Biochemist: The target is conjugal transfer protein TrbH from a Deltaproteobacteria bacterium.

Target sequence: MRTFLLAFLFLPLWGCAAVNSNLVDQIGTRYPVDTHALAIEAADELCLHYYPAKTIFRMEHTETVFGTAFEDALRKRGFAVSETEPSGVPLSYVVDELLDAPGTAYVRINAGGQSFSMHRALRQLR

Starting minibinder: MLIRELRERLERLRRRNPEGRRMFRAFQQFLSREAILLRNRDNPGGWVIFSEEEEDRAFEEFLRRYPEYLRLLLAA

Modelled complex:
């Protein structure tokens, strides 16, 4: 008598695709030059903590000034950046102006569950 | 309730409504201020590294200081 193993095609819901909660650039349109420089500093800091030739970061592509510059800066330093690699190190960012100290930006990078934070004076609109 | 469960609730809330987004931004401002004031006083301009546990403790303090946010998350 037949046993139907209906293997439900369990399409694995790759639920990680919507999980990058910290892809935030609040200042890039007003301070594009400063924001680009901050992205370079962030990529340099990650070089001190991750070996570029062995590291794939997992970060969704965004059209923000910071996100575009950061992705490019990471690749130029030898990191792989993938939106979907399951074994990639999760990577996210927040870039914003301090509300109680206008003219100061902060950058917060989360990489693999650690966060890296710094601040800089914003020098120039546009 | 575990602090990580509350952090997960904030992540869901900020994706769905403006109050969640304001709370998220408020926590990021709080965390950045604490990093500047407490951990980077003697090394201005340097990077401050928080472990996941240190961020959880910071979030706990944030909710203690702003109990209206705690009430919002408990209701979410």
């Amino acid at each position: 008598m037949r046993t139907f193993l209906l293997a439900f095609l369990f399409l694995p819901l790759w639920g990680c695709a919507a999980v990058n909660s910290n892809l935030v650039d609040q200042i890039g349109t007003r301070y594009p030059v400063d924001t680009h420089a901050l992205a370079i500093e962030a990529a340099d800091e990650l070089c001190l903590h991750y070996y570029p030739a062995k590291t794939i970061f997992r970060m969704e592509h965004t059209e923000t000034v910071f996100g575009t510059a950061f992705e490019d800066a990471l690749r130029k330093r030898g990191f792989a950046v993938s939106e979907t690699e399951p074994s990639g190190v999760p990577l996210s960012y927040v870039v914003d102006e301090l509300l109680d100290a206008p003219g100061t930006a902060y950058v917060r990078i989360n990489a693999g569950g650690q966060s890296f934070s710094m601040h800089r004076a914003l020098r120039q609109l546009r | 309730m575990l602090i990580r469960e509350l952090r997960e609730r904030l992540e869901r809330l900020r994706r769905r409504n403006p109050e969640g987004r304001r709370m998220f931004r408020a926590f990021q401002q709080f965390l950045s201020r604490e990093a500047i004031l407490l951990r980077n006083r003697d090394n201005p301009g340097g990077w401050v590294i928080f472990s996941e546990e240190e961020e959880d403790r910071a979030f706990e303090e944030f909710l203690r200081r702003y109990p209206e946010y705690l009430r919002l998350l408990l209701a979410a």

All structures and changes in binding here are predicted, not measured.

Which better describes the design with F24Y and I49L: a stronger binder than the start, or a weaker one?

Structural biologist: Neither; it is predicted to bind equivalently, so the start stays. Binder Tyr24 keeps phenylalanine's contact with target Val94 but loses Asn22, while Leu49, like isoleucine, rests against target Gln114 and Phe116.

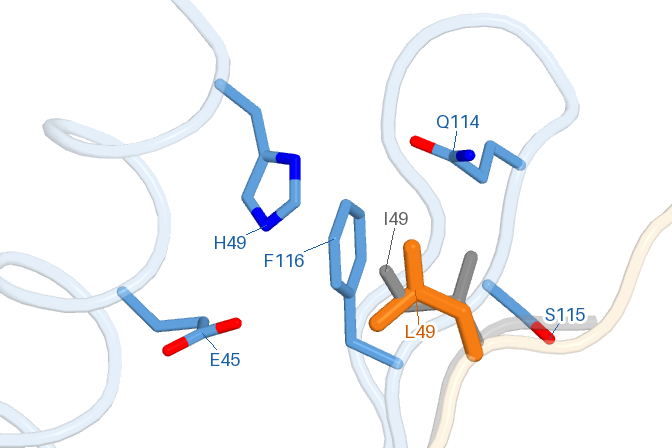
I49L near target Gln114 and Phe116, with the old side chain gray, the new one orange and target residues blue. Dashes in these pictures mark polar contacts in a single prediction; a bond that most other predictions lack is treated as absent in the text.

Biochemist: Would R14H with I36F compromise the binder's hold?

Structural biologist: Unlikely; the modelled hold stays about the same, and neither is kept. Histidine preserves arginine's hydrogen bond to the backbone of target Ser21, and phenylalanine replaces isoleucine against target His119.

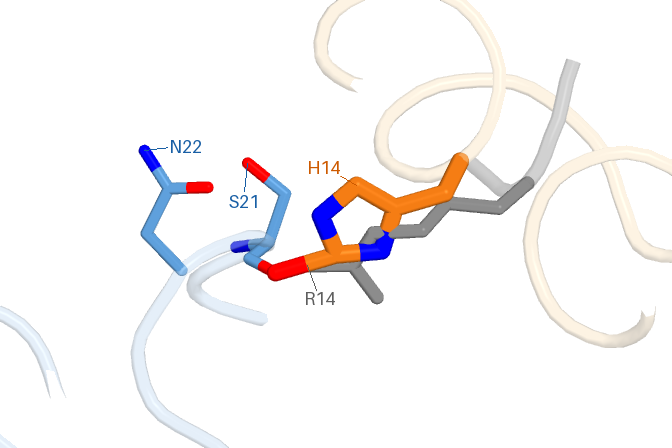
R14H beside target Ser21 and Asn22.

Biochemist: Would G45N with F50I be expected to raise or lower binding?

Structural biologist: Neither; predicted binding is about unchanged, and the start stays. Binder position 45 loses its backbone hydrogen bond to target Arg120. Position 50 still pairs with target Ser115 backbone to backbone, which may explain why isoleucine is tolerated.

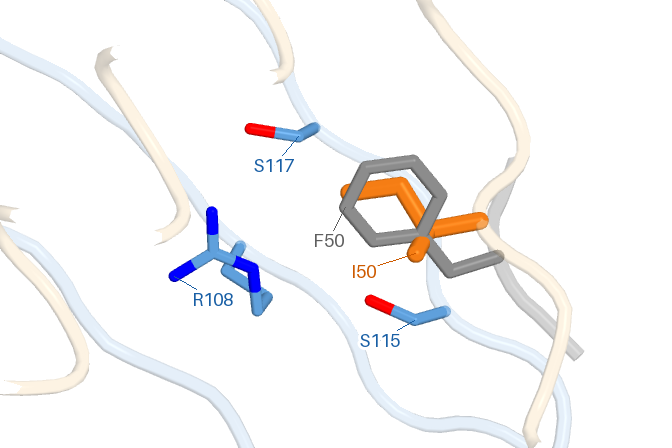
F50I with target Arg108, Ser115 and Ser117.

Biochemist: Is the design with N17G and Q29L a poorer binder?

Structural biologist: Yes, far poorer by prediction, with no reliable placement on the target. Binder Asn17 has no stable contact to lose, but Gln29 hydrogen-bonds to target Asp96 and the backbone of Glu97 and Leu99. Leucine's side chain cannot, a plausible cause, though glycine may also loosen the binder's loop.

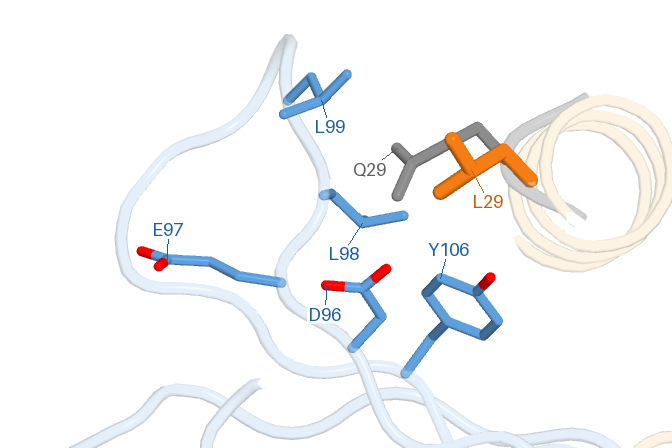
Q29L with target Asp96, Glu97, Leu98 and Leu99.

Biochemist: Predict the direction in which Q29V with W47Q shifts affinity.

Structural biologist: Downward; computed affinity drops sharply, and the binding pose is uncertain. In the start, binder Trp47 lies against target Glu41, Ala42, Glu45, Val107, Ile109, Phe116, Ser117 and Met118. Glutamine probably cannot fill that largely nonpolar pocket, while valine removes the hydrogen-bonding amide of binder Gln29.

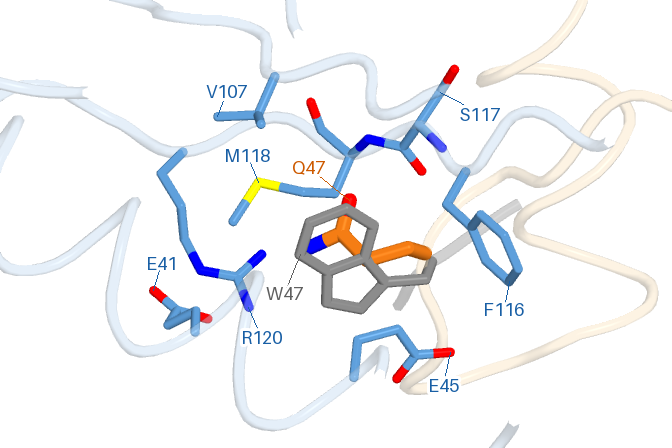
W47Q laid onto the earlier design's pose, with target Val107, Phe116 and Met118.

Biochemist: Do W47Y and V48T make a stronger binder or a weaker one?

Structural biologist: A much weaker one in the prediction, again without a trustworthy pose. Tyrosine is aromatic but may be too small and polar for tryptophan's pocket. Binder Val48 pairs with target Ser117 through its backbone, which threonine could also do, but the two effects cannot be separated.

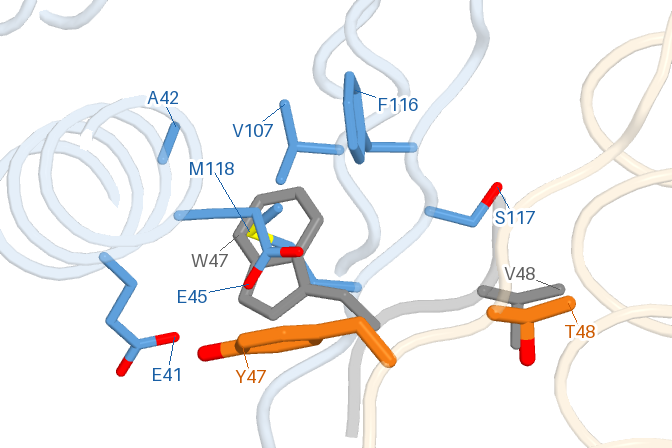
W47Y and V48T with target Val107, Phe116, Ser117 and Met118.

Biochemist: Would Q29L with E52Q loosen the hold?

Structural biologist: Yes, the predicted hold is far weaker. Binder Leu29 touches target Leu98 and Asp100 but makes none of glutamine's hydrogen bonds. Binder position 52 goes from grazing target Gly113 to a backbone hydrogen bond with it, apparently too little compensation.

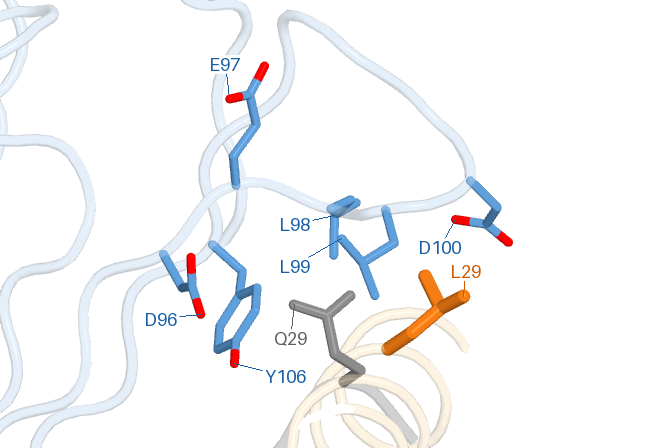
Q29L with target Asp96 through Asp100 and Tyr106.

Biochemist: Should Q28H with F50M raise or lower binding?

Structural biologist: Raise it, the prediction says, making this the best design so far. Binder His28 keeps glutamine's packing against target Val94, Tyr106 and Arg108, without the hydrogen bond to Arg108. Met50 retains the backbone pairing with target Ser115. A flat ring may suit the patch around Tyr106, but either substitution could be responsible.

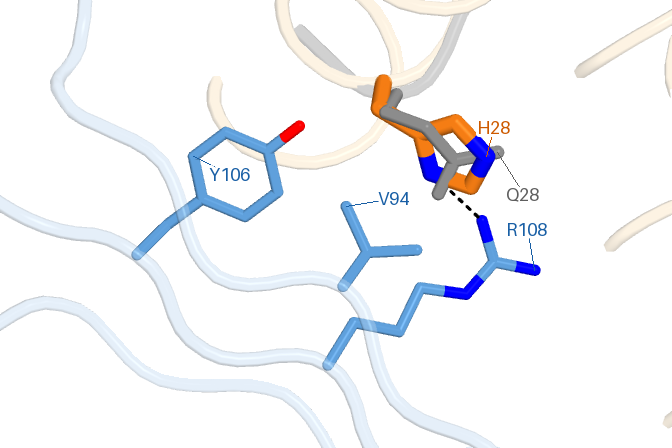
Q28H with target Val94, Tyr106 and Arg108.

Biochemist: Does adding R33E and I36F to that design give a poorer binder?

Structural biologist: Yes, a far poorer one is predicted. Binder Arg33 only brushes target Asp100 here, but glutamate puts a negative charge beside that acid. Binder Phe36 keeps target His119 and loses isoleucine's contacts with Ser117 and Met118. Since I36F is tolerated alongside R14H, repulsion seems the likelier cause.

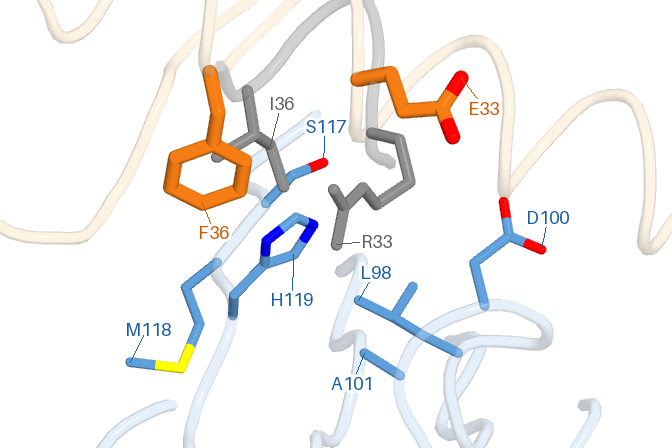
I36F and R33E with target Asp100, Ser117, Met118 and His119.

Biochemist: Which way do L37E and N40L shift affinity?

Structural biologist: Upward; predicted affinity rises, and both carry forward. Neither original residue has a lasting target contact. Now binder Leu40 lies against target Met118 and His119, while Glu37 just skims that histidine. The added nonpolar packing is a reasonable explanation, though leucine is not tested alone.

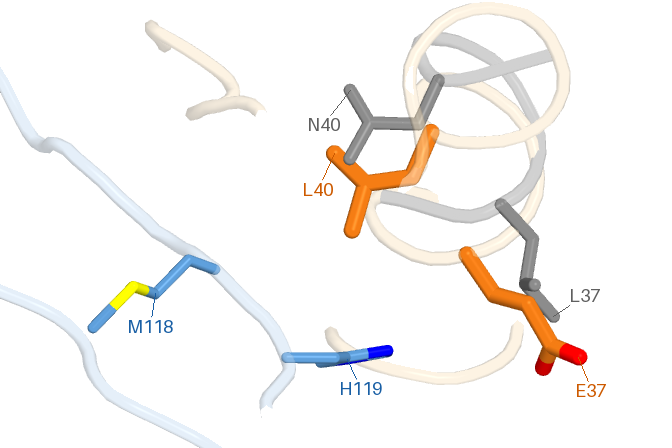
N40L and L37E with target Met118 and His119.

Biochemist: With R14T and E55P, is the binder stronger or weaker than the best design so far?

Structural biologist: Weaker, as modelled. Threonine gives up arginine's hydrogen bond to the backbone of target Ser21 and its packing against Val24. Proline loses glutamate's salt bridge to target Arg108 and hydrogen bond to Ser115, and may also strain the binder's third helix.

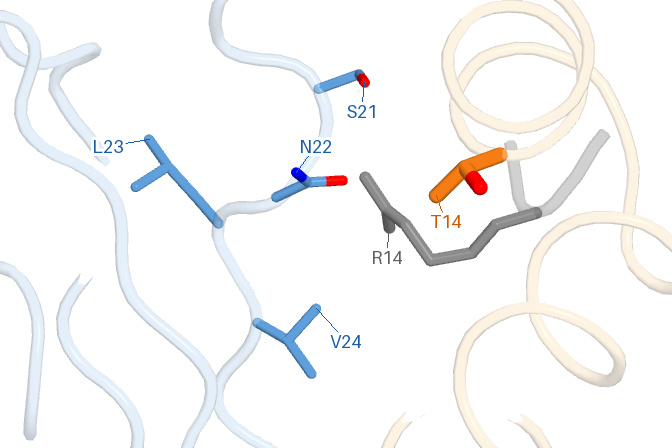
R14T with target Ser21, Asn22 and Val24.

Biochemist: Would R15S with E52Q compromise the hold?

Structural biologist: Unlikely; the computed hold is about the same, and neither is adopted. Serine loses arginine's hydrogen bonds and packing with target Ser21, suggesting those are dispensable. Binder position 52 keeps its backbone bond to target Gly113 with either side chain.

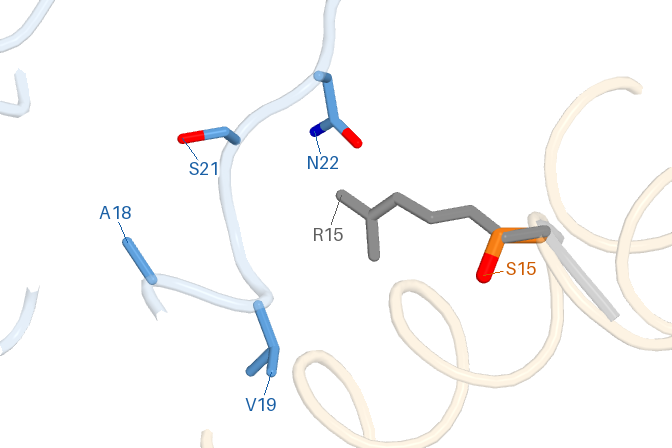
R15S near target Ser21 and Asn22.

Biochemist: Would you expect S32T with R33E to raise or lower binding?

Structural biologist: Lower it, according to the prediction. Binder Ser32 touches target Tyr106 and hydrogen-bonds to His119, whereas threonine only leans on Leu98 and His119. Binder Glu33 turns a salt bridge with target Asp100 into a meeting of like charges, again suggesting repulsion.

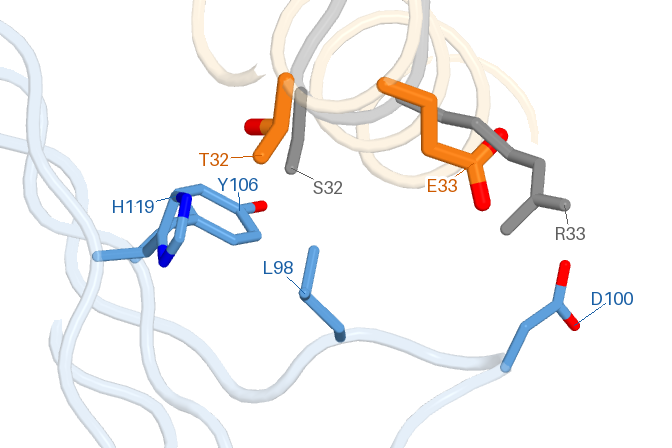
S32T and R33E with target Leu98, Asp100, Tyr106 and His119.

Biochemist: Is the design with R15Y and R16A a poorer binder?

Structural biologist: Yes, it is predicted to be poorer. Binder Tyr15 sits against target Asn20 and Ser21 without arginine's hydrogen bonds, and position 16 has no stable contact either way. R15S loses those bonds without evident cost, so changes elsewhere may matter more, such as binder Phe24 leaving target Asn22 and Val24.

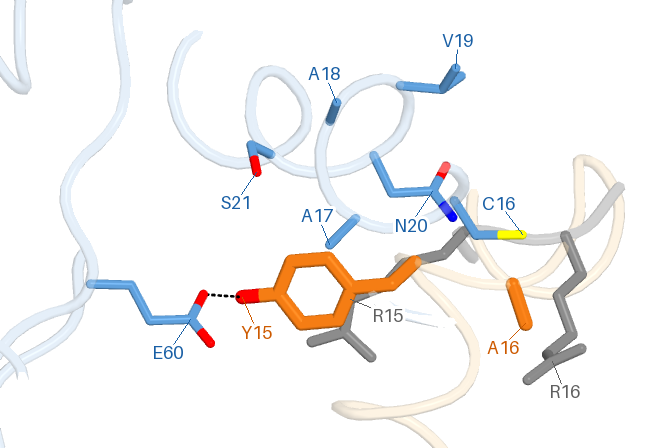
R15Y and R16A near target Val19, Asn20 and Ser21.

Biochemist: Predict how R16Y with M50R shifts affinity.

Structural biologist: Downward; expected affinity falls steeply. Binder position 16 still makes no lasting contact, and Arg50 keeps the backbone pairing with target Ser115, so the direct contacts explain little. A positive charge near target Arg108 might be unfavorable, and binder Arg14, Arg15 and Phe24 also lose contacts.

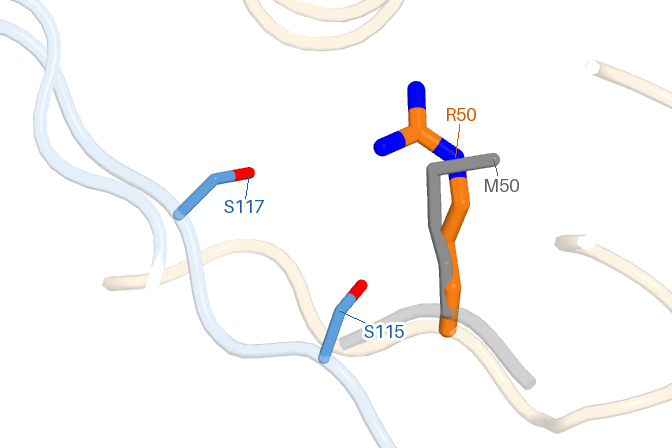
M50R with target Ser115 and Ser117.

Biochemist: Is the binder stronger or weaker with H28Y and E55A?

Structural biologist: Much weaker, by prediction. Binder Tyr28 still meets target Val94, Tyr106 and Arg108 but lacks histidine's hydrogen bond to Tyr106. Alanine removes glutamate's salt bridge to target Arg108 and hydrogen bond to Ser115. The E55P design shares that loss, which implicates the glutamate without isolating it.

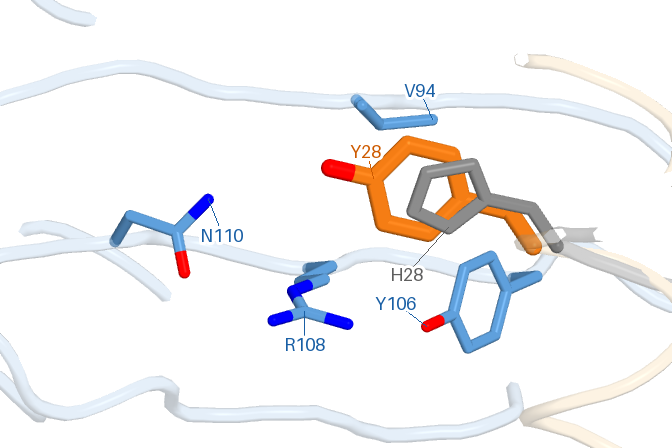
H28Y with target Val94, Tyr106 and Arg108.

Biochemist: Would E11H with Q29E weaken the hold?

Structural biologist: Yes, the modelled hold weakens. Binder His11 keeps the contact with target Asn22 and adds a hydrogen bond. Binder Glu29 still bonds to the backbone of target Leu99, but no longer to Asp96 or the Glu97 backbone, probably because a carboxylate cannot donate hydrogen bonds as an amide does.

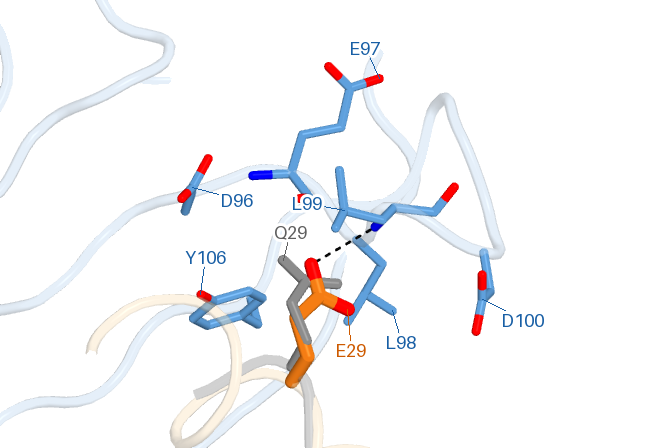
Q29E with target Asp96, Glu97, Leu98 and Leu99.

Biochemist: Should A26R with I36L raise or lower binding?

Structural biologist: Raise it, as computed, and both are kept. Binder Arg26 just reaches target Leu99, where alanine has no stable contact. Leu36 trades isoleucine's packing against target Ser117 and His119 for glancing contacts with Arg108 and Ser117. The benefit may be indirect: binder His28 and Leu31 now engage target Arg108, and binder Gln29 hydrogen-bonds to target Asp100.

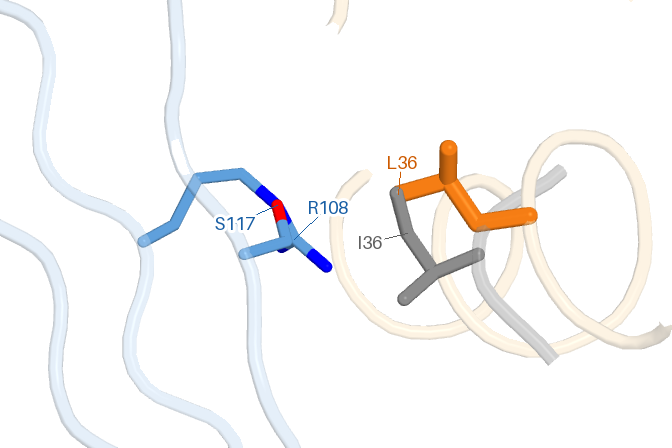
I36L with target Arg108 and Ser117, the old binder laid onto the new pose.

Biochemist: Do E60F and L63I give a poorer binder than the best design so far?

Structural biologist: Yes, far poorer in the prediction. Neither binder position contacts the target steadily, before or after, so the interface does not explain it. An effect on the binder's own fold is possible.

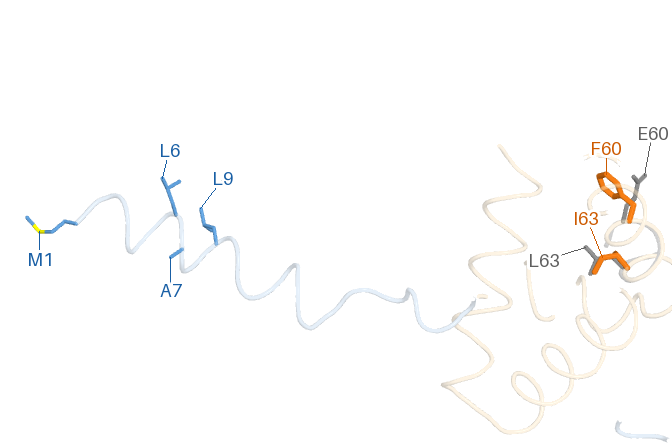
E60F and L63I with target Met1, Leu6, Ala7 and Leu9.

Biochemist: Which design is best overall?

Structural biologist: The one carrying A26R, Q28H, I36L, L37E, N40L and F50M. It is predicted to bind far better than the start, with a confidently modelled interface.

Its sequence: MLIRELRERLERLRRRNPEGRRMFRRFHQFLSREALELRLRDNPGGWVIMSEEEEDRAFEEFLRRYPEYLRLLLAA

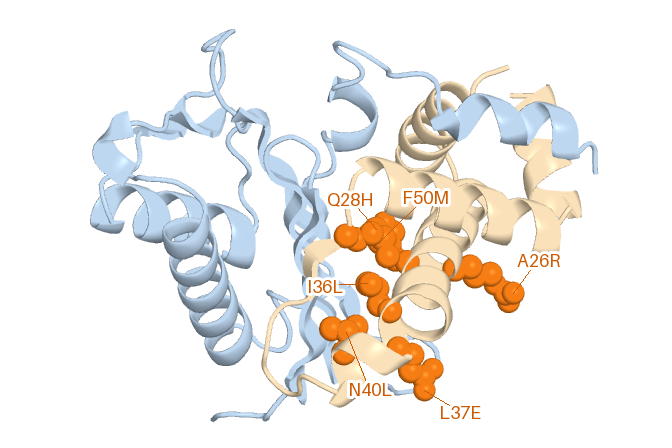
The final complex, with the target pale blue, the binder pale orange and side chains that differ from the start as orange spheres.

Biochemist: What does this target want from a binder?

Structural biologist: The substitutions come in pairs, so individual preferences are inferences. The predictions favor tryptophan at binder position 47, filling the pocket around target Val107, Ile109, Phe116 and Met118. Beside it, binder positions 48, 50 and 52 bond through their backbones to target Ser117, Ser115 and Gly113, with nonpolar side chains suiting 49 and 50.

Along the binder's second helix, they favor His28 against target Val94, Tyr106 and Arg108, the amide of Gln29 at the target's Asp96 to Asp100 stretch, and Arg33 opposite target Asp100. Small, polar Ser32 and nonpolar Leu40 on the binder both meet target His119, and leucine suits position 36. Binder Glu55 also seems worth keeping, although its salt bridge to target Arg108 is not among the final contacts.

They disfavor shrinking binder Trp47, making position 29 nonpolar or acidic, and placing an acid at 33 or arginine at 50. Even binder positions away from the interface, such as 60 and 63, cannot be assumed free to change.